Changing an antibody against a flavodoxin-like domain-containing protein

The target is a flavodoxin-like domain-containing protein, with this sequence: MRVPETLPSEVLKKMGAPDKNPEHKVATPADLEAADGIIFGIPTRFGMAAAQVKALIDSTGGIWMKGKLVGKPAAMFVSTGTQGGGQETTALTFVTQLVHHGMVFVPIGYACPKLFDMSEPHGGSPYGAGTLAGPDGKRQPSKLELEVAEFQGKHFTGIASKLAA

The starting binder is an antibody Fv, with heavy (H:) and light (L:) chains each numbered sequentially and target residues left unprefixed: VH: EVQLQQSGAELVRPGASVKLSCTASGFTSDLNYSHWVKQRPEQGLEWIGRILPVFGTTRYAPKFQDKATITADTSSNTAYLQLSSLTSEDTAVYYCTRNYVIKPHYLPYWGQGTTLTVSS VL: DIQMTQTTSSLSASLGDRVTISCRASQDISDHLNWYQQKPDGTVKLLIYYANRLQSGVPSRFSGSGSGTDYSLTISNLEQEDIATYFCQQGFSKPFTFGGGTKLEIK

This is the structural model for those sequences.
């Protein structure tokens, strides 16, 4: 699920999530500036954001100097191989990037009751939705994981639309 | 298939108010914006503002902040544009247009337009 | 506000011609440029989004190009149904703004 304003399509594909908006080009700093709000899709490497996500952030020096993201809402969706593979640590370490741009982090907390579900392994945390891709990267998002992502998208859109008013 | 049906032409006097409507069908998500656009021959097309009906949140172009009020009724999938203190400058065709929240930079769905004439 | 300029307000061409309509933004809009067709009856439809992407159901004789501040719409093999006014629009920042339009006539 994607919310207003682009995420890199390559990042979404690596998380194993369906790309519902294939007409978007590779994201640029200008795309972040144009957006009313941004949900970052974050694949992990060693409990942190993968290099390609960080590379996008590294390219934002110019819009940082101009304060173009200050006050803009942001959220994150995280993919790990396993349950203990960094769902929260990746989010926690990435939020520093949002803070340095002066963005407004929008978590889901426990507003989505599906996070309490213990009937099966699932991604997600109070920081945001997530998926477990499996150790070989072949596990597809579960129905529960997709429901949490849909909740996050709607929740985020509500907050973002109020801030843009 | 997405369809937008606008209310019929209006003839009103200066100083009055008018409320135009646009009923939508065929959207697969309630996360869609409803926009209004004004067209005068000499002035071209002007974006008035938008509403996100599911949350009731609005955004206006500064020029229309004190002229226009955009509302919606989610139960009927209808958006409204209210124009106050009408003058001859408000004589125009008004379009409703909608886009999905996740495709926010372009406007793929348009109503047929409603002609408003403000005349003594 | 970002000003959008279409310097040609009216254009005449013959059936089968290649026509190019220009649009300039007052600042870099990073391909957030869309093209719309308004038929004489008032019907508006999206032709091109993100500078060069063809909307579903639009004939392939329509194409878009450009970057930064300068963009173009090209209609190849002009047909009678292409009689319309063409507007560019930036979707980079609010308020959305439109060019003044280019009216296309067939001689």
């Amino acid at each position: 699920m994607r919310v207003p304003e682009t995420l890199p399509s390559e990042v979404l594909k690596k998380m194993g999530a369906p790309d519902k908006n294939p007409e978007h080009k590779v994201a640029t700093p200008a795309d972040l500036e144009a957006a009313d709000g941004i949900i970052f899709g974050i694949p992990t490497r060693f409990g942190m954001a993968a290099a390609q996500v960080k590379a996008l952030i590294d390219s934002t020096g110019g819009i940082w100097m101009k304060g173009k993201l200050v006050g803009k809402p942001a959220a994150m969706f995280v993919s790990t191989g396993t349950q203990g593979g960094g769902q929260e640590t990746t989010a926690l370490t990435f939020v520093t990037q949002l803070v340095h741009h002066g963005m407004v982090f929008v978590p889901i907390g426990y507003a989505c009751p599906k996070l309490f579900d213990m009937s099966e392994p699932h991604g997600g945390s109070p920081y945001g939705a997530g998926t477990l891709a499996g150790p070989d990267g072949k596990r597809q998002p579960s129905k529960l994981e997709l429901e949490v992502a849909e909740f996050q998208g709607k929740h985020f859109t509500g907050i973002a639309s109020k801030l843009a008013a | 298939e997405v369809q937008l049906q606008q209310s019929g032409a209006e003839l009103v006097r200066p100083g009055a108010s008018v409320k135009l409507s646009c009923t939508a069908s065929g959207f697969t998500s309630d996360l869609n914006y409803s926009h209004w656009v004004k067209q005068r021959p000499e002035q071209g097309l002007e974006w008035i503002g938008r509403i996100l009906p599911v949350f009731g949140t609005t955004r206006y172009a500064p020029k229309f902040q004190d002229k226009a009020t955009i509302t919606a009724d989610t139960s009927s999938n209808t958006a409204y544009l209210q124009l106050s203190s009408l003058t001859s400058e408000d004589t125009a065709v008004y379009y409703c247009t909608r886009n999905y929240v996740i495709k926010p930079h372009y406007l793929p769905y348009w109503g047929q337009g409603t002609t408003l004439t403000v005349s003594s | 506000d970002i000003q959008m300029t279409q310097t040609t307000s009216s254009l005449s061409a013959s059936l089968g011609d290649r026509v190019t309509i220009s649009c300039r933004a007052s600042q870099d809009i990073s391909d957030h440029l869309n093209w719309y067709q308004q038929k004489p009856d008032g019907t508006v439809k999206l032709l091109i989004y993100y500078a060069n992407r063809l909307q579903s159901g639009v004939p392939s004789r329509f194409s878009g190009s450009g970057s930064g501040t300068d963009y173009s719409l090209t209609i190849s093999n002009l047909e009678q149904e292409d009689i319309a006014t063409y507007f560019c629009q930036q979707g980079f920042s609010k308020p959305f703004t439109f060019g003044g339009g280019t009216k296309l006539e067939i001689k």

All the structures and binding effects here come from computation, and none has been measured.

Is the H:Asp30Gly mutant predicted to weaken or strengthen the association with the target? It weakens it. In the starting design, H:Asp30 in CDR-H1 forms a salt bridge with Lys154 on a target helix. Glycine has no side chain to offer the lysine, and the mutant finds no reliable placement on the target. The lost charge pair is a likely cause, though glycine may also loosen the loop.

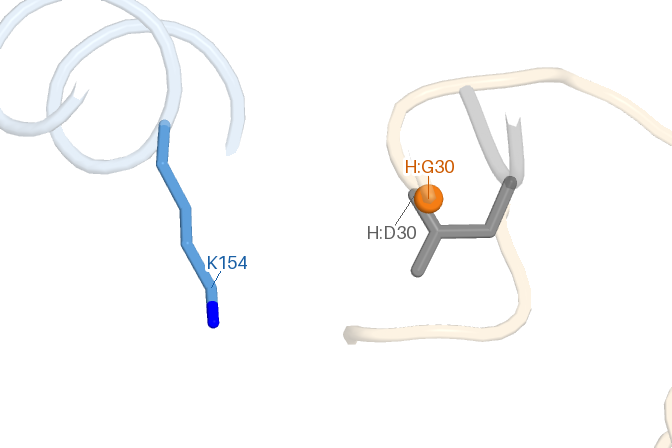
H:Asp30Gly is shown near target Lys154, with the old side chain in gray, the new one in orange and target residues in blue. These views use one predicted model apiece and draw its polar contacts as dashes; the text counts only contacts that most of the models share.

Put plainly, does H:Pro104Ala help or harm predicted binding? It harms it. H:Pro104 lies in CDR-H3 and makes no lasting contact with the target, yet with alanine there the model cannot settle on a binding position. The contacts do not explain this. Proline restricts the backbone, so the loop's shape may be involved. The starting design remains the best design so far.

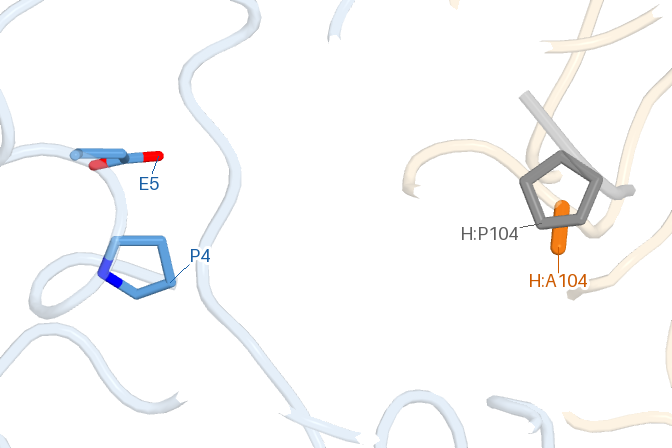
H:Pro104Ala is shown with target Pro4 and Glu5.

Up, down or flat: where does predicted binding go with H:Leu31Val and H:Arg59Lys together? Down. H:Leu31 in CDR-H1 rests against Lys154 and Thr157, while H:Arg59 in CDR-H2 forms a salt bridge with Asp36 in a target loop. Both changes look mild, but valine is shorter than leucine, and lysine offers fewer hydrogen bonding options than arginine. The mutant's placement is uncertain, and neither change can be blamed alone.

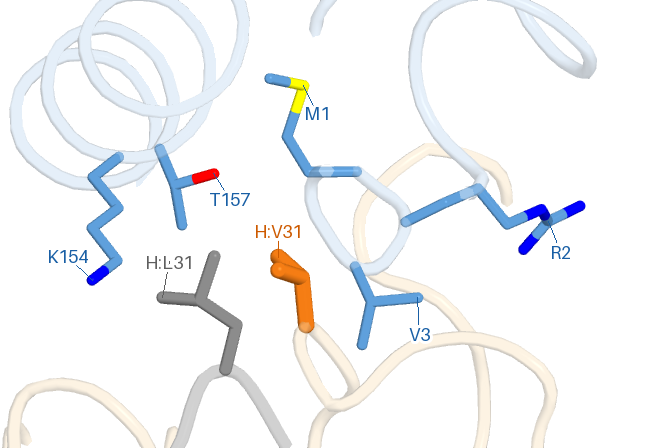
H:Leu31Val is shown with target Met1, Arg2, Val3, Lys154 and Thr157.

Does L:Phe92Tyr weaken or strengthen the modelled association? It weakens it. L:Phe92 in CDR-L3 lies against Ala30, Glu33 and Ala34 on a target helix, where the two alanines offer a small nonpolar surface. Tyrosine keeps the ring and adds only a hydroxyl, but no dependable complex emerges. One inference is that this patch accommodates a polar group poorly.

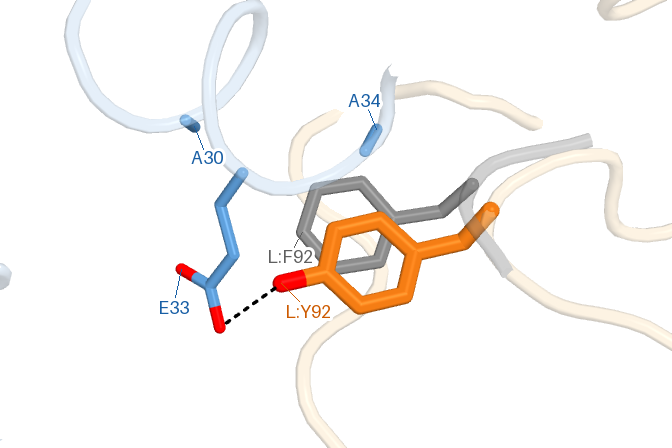
L:Phe92Tyr is shown with target Ala30, Glu33 and Ala34.

Is H:Leu31Gln expected to help or harm binding? It harms it. Leucine can cover the hydrocarbon parts of Lys154 and Thr157. Glutamine has enough length but ends in a polar amide, and the model no longer places the binder with confidence. Taken with the earlier valine mutant, this suggests a preference for a nonpolar side chain with leucine's reach, although only glutamine is tested alone.

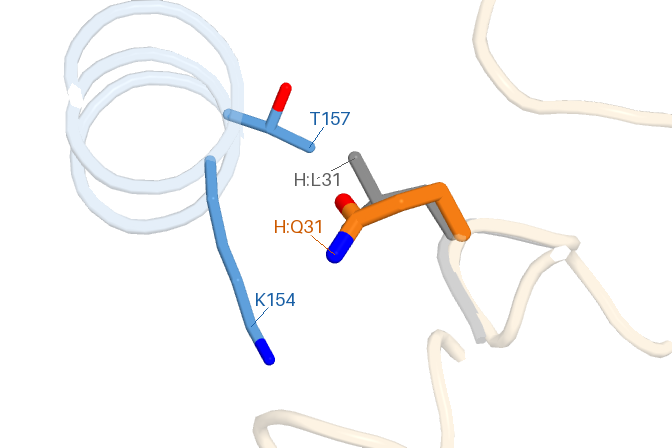
H:Leu31Gln is overlaid on the earlier design's pose, with target Lys154 and Thr157.

Does H:Ile102Asp send predicted binding up, down or leave it flat? Up. H:Ile102 in CDR-H3 touches Arg2 and Val3 near the start of the target chain, whereas the aspartate lies against Glu5 and Thr6. The contacts offer no clear reason for the gain, since no salt bridge appears and Glu5 is itself negative. The loop may simply sit better with a small polar residue here. This mutant becomes the best design so far.

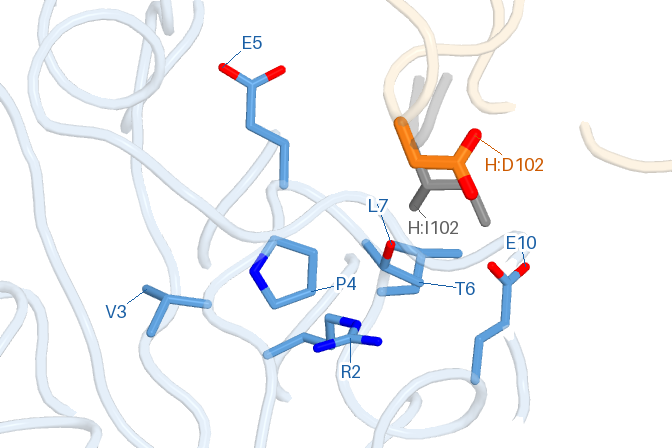
H:Ile102Asp is shown with target Arg2, Val3, Glu5, Thr6 and their neighbors.

Do H:Phe55Ile and H:Arg59Gly together weaken or strengthen the predicted association? They weaken it greatly. Both sit in CDR-H2. H:Phe55 covers Thr157 and Gly158, where the missing glycine side chain lets a flat ring approach the helix. H:Arg59 pairs with Asp36 and hydrogen bonds to the backbone of Ala164. The mutant trades the ring for a branched chain and removes the arginine side chain entirely, and it has no trustworthy pose. Either change, or both, could be responsible.

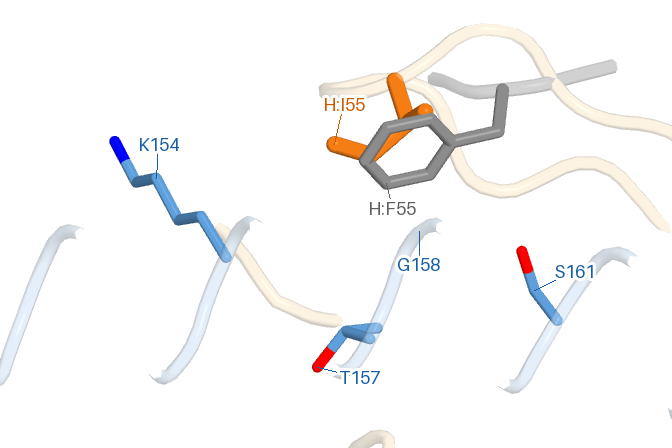
H:Phe55Ile is shown with target Lys154, Thr157, Gly158 and Ser161.

In plain terms, does L:Phe92Lys help or harm modelled binding? It harms it badly. A lysine could in principle pair with Glu33, but it gives up the ring that covers Ala30 and Ala34, and the binder's position becomes uncertain. As with tyrosine, the likely lesson is that this spot favors a wholly nonpolar side chain, even with an acid next door.

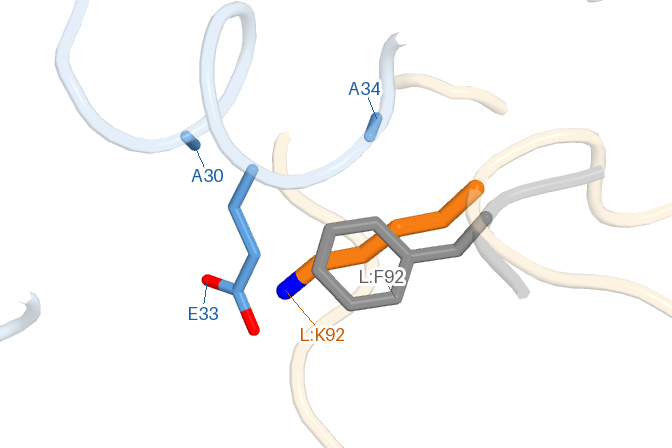
L:Phe92Lys is shown with target Ala30, Glu33 and Ala34.

Up, down or flat: what is predicted for H:Pro104Ala in the design that carries H:Asp102? Up. Neither proline nor alanine holds a contact with the target, so again the contacts give no explanation. The same change is harmful in the starting design, and the only difference is at H:102, two residues away. The two positions may shape CDR-H3 jointly, so a change rejected in one setting can deserve another try. The best design so far now carries H:Asp102 and H:Ala104.

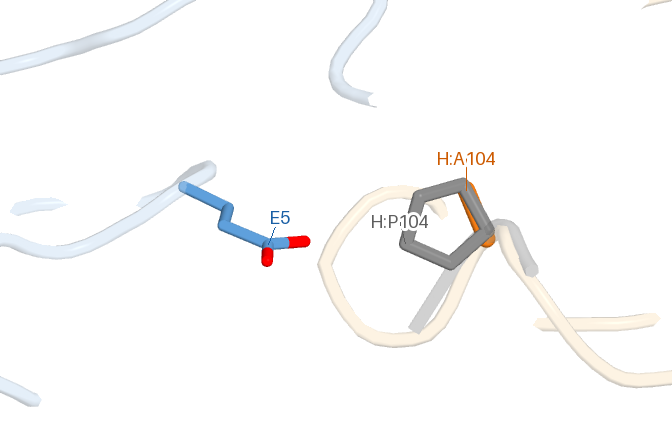
H:Pro104Ala is shown with target Glu5.

Is H:Arg59Phe predicted to weaken or strengthen the association? It does neither. The salt bridge to Asp36 disappears, the phenylalanine finds no regular partner, and H:Asp102 loses touch with Thr6. The arginine's charge therefore seems dispensable in this design, perhaps because H:Arg50 and L:Lys94 are also placed to pair with Asp36. With no gain, the change is not kept.

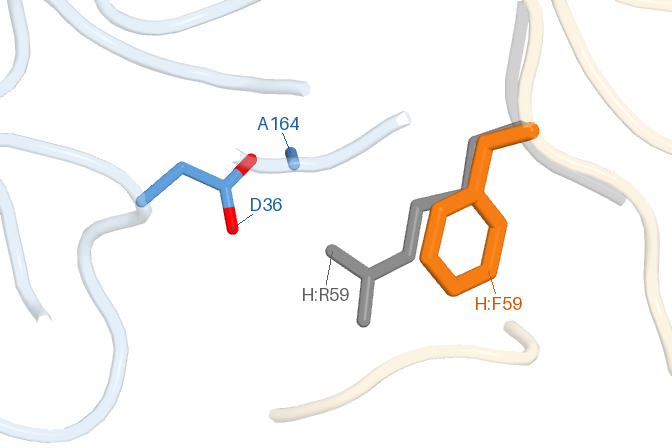
H:Arg59Phe is shown with target Asp36 and Ala164.

Do H:Arg59Met and L:His32Tyr together help or harm predicted binding? They help. Methionine gives up the Asp36 salt bridge and lays its flexible, nonpolar chain against Ala164. In CDR-L1, L:His32 touches Ala34, and the tyrosine keeps that contact while adding a hydrogen bond to Asp31, a natural partner for its hydroxyl. H:Asp102 again lets go of Thr6. Both new contacts are plausible sources of the gain, but neither change is tested alone. Both join the best design so far.

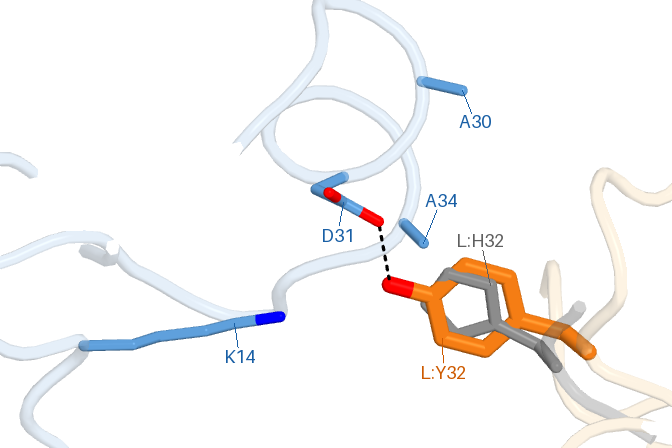
L:His32Tyr is shown with target Lys14, Ala30, Asp31 and Ala34.

Is predicted binding up, down or flat with H:Asp102Tyr and L:Phe92Ser? Sharply down. H:Asp102 by now has no persistent target contact, and tyrosine puts a bulky ring in its place. Serine leaves only a small polar group where L:Phe92 covers Ala30, Glu33 and Ala34. No convincing complex is found. The loss fits the other replacements of L:Phe92, but the heavy chain change may contribute too.

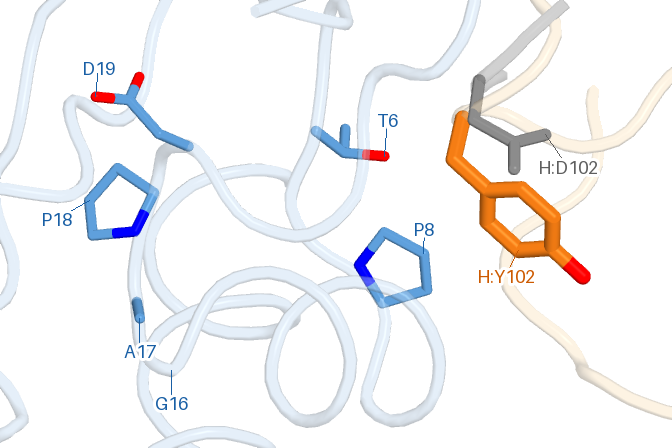
H:Asp102Tyr is shown with target Thr6, Pro8, Gly16, Ala17, Pro18 and Asp19.

Does L:Tyr50Ser weaken or strengthen the computed association? Neither, really. L:Tyr50 in CDR-L2 leans on Lys25 in a target loop and hydrogen bonds to it. The much shorter serine keeps no regular contact, and the binder shifts on the target. The Lys25 contact may add little, or the shift may make up for its loss. The best design so far keeps its tyrosine.

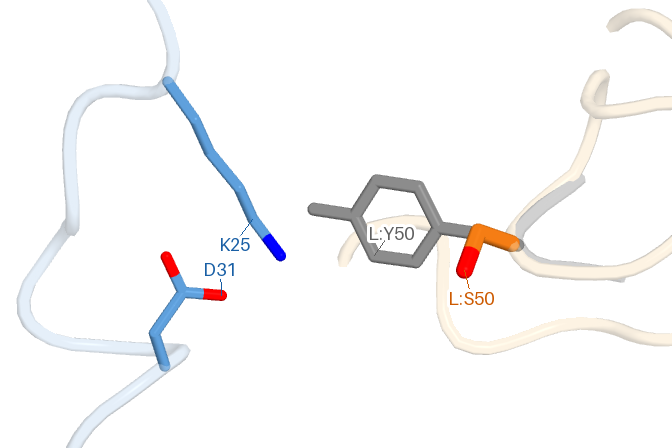
L:Tyr50Ser is shown with target Lys25 and Asp31.

Plainly, are H:Tyr33Phe and H:Thr57Asp expected to help or harm binding? They harm it severely. H:Tyr33 in CDR-H1 only grazes Asp36, and phenylalanine removes its hydroxyl. H:Thr57 in CDR-H2 hydrogen bonds to Ser161 and nestles against Ser161 and Lys162. Aspartate might seem a good match for that lysine, but it lacks threonine's hydroxyl donor and methyl group, and the mutant cannot be placed reliably. The richer contacts make H:57 the likelier cause, though the pair does not establish it.

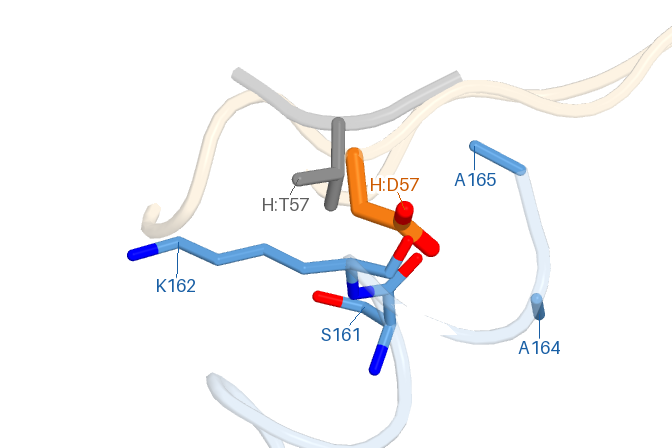
H:Thr57Asp is overlaid on the earlier design's pose, with target Ser161, Lys162, Ala164 and Ala165.

Up, down or flat: how do H:Leu52Ile and L:Ile29Val affect predicted binding? Down. H:Leu52 in CDR-H2 lightly brushes Thr157 and Ser161, while the isoleucine touches Met1 instead. L:29 in CDR-L1 stays out of steady contact with either side chain. The binder shifts, and although H:Phe55 gains a contact with Thr157, H:Arg50 loses its salt bridge to Asp36 and H:Met59 leaves Ala164. These losses probably outweigh the gains, but which change causes the shift is unresolved.

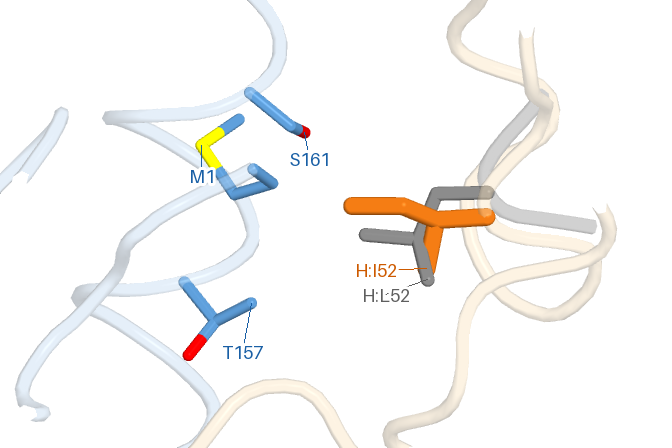
H:Leu52Ile is shown with target Met1, Thr157 and Ser161.

The best design overall carries H:Arg59Met, H:Ile102Asp, H:Pro104Ala and L:His32Tyr. It is predicted to bind far better than the starting design, with moderate confidence in the modelled interface. Its sequence is: VH: EVQLQQSGAELVRPGASVKLSCTASGFTSDLNYSHWVKQRPEQGLEWIGRILPVFGTTMYAPKFQDKATITADTSSNTAYLQLSSLTSEDTAVYYCTRNYVDKAHYLPYWGQGTTLTVSS VL: DIQMTQTTSSLSASLGDRVTISCRASQDISDYLNWYQQKPDGTVKLLIYYANRLQSGVPSRFSGSGSGTDYSLTISNLEQEDIATYFCQQGFSKPFTFGGGTKLEIK

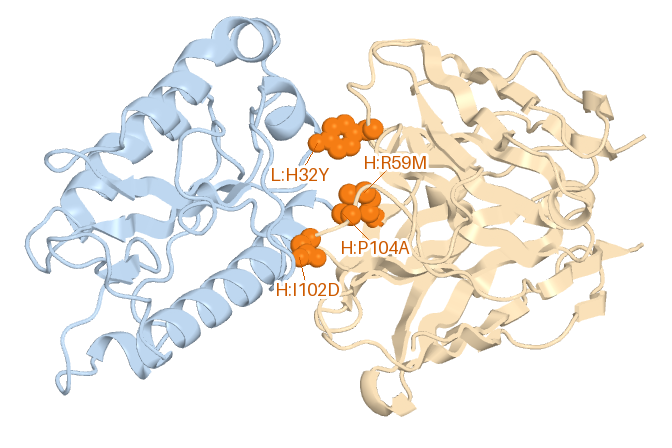
The whole final complex is shown with the target in pale blue, the binder in pale orange and the side chains that differ from the start as orange spheres.

The predictions favor a binder that holds two helical patches and the loop residue Asp36. Along the helix from Lys154 to Ala164, they favor an acid at H:30 for Lys154, leucine beside it at H:31, an aromatic ring at H:55 over Gly158, and threonine at H:57 to hydrogen bond with Ser161. H:Val101 adds nonpolar contact with Thr157. On the other helix, they favor phenylalanine at L:92 over Ala30, Glu33 and Ala34, with H:His105 also touching Ala34. Tyrosine at L:32, bonded to Asp31, and methionine at H:59, against Ala164, are supported as a pair. Asp36 is met by positive side chains at H:50 and L:94, and a third at H:59 appears unnecessary, as does the tyrosine contact with Lys25. In CDR-H3, aspartate at H:102 is favored, and alanine at H:104 only alongside it, though neither ends up in steady contact. The predictions argue against polar or charged replacements at H:31 and L:92, against removing the acid at H:30, and against assuming that a similar side chain or a nearby opposite charge makes a change safe.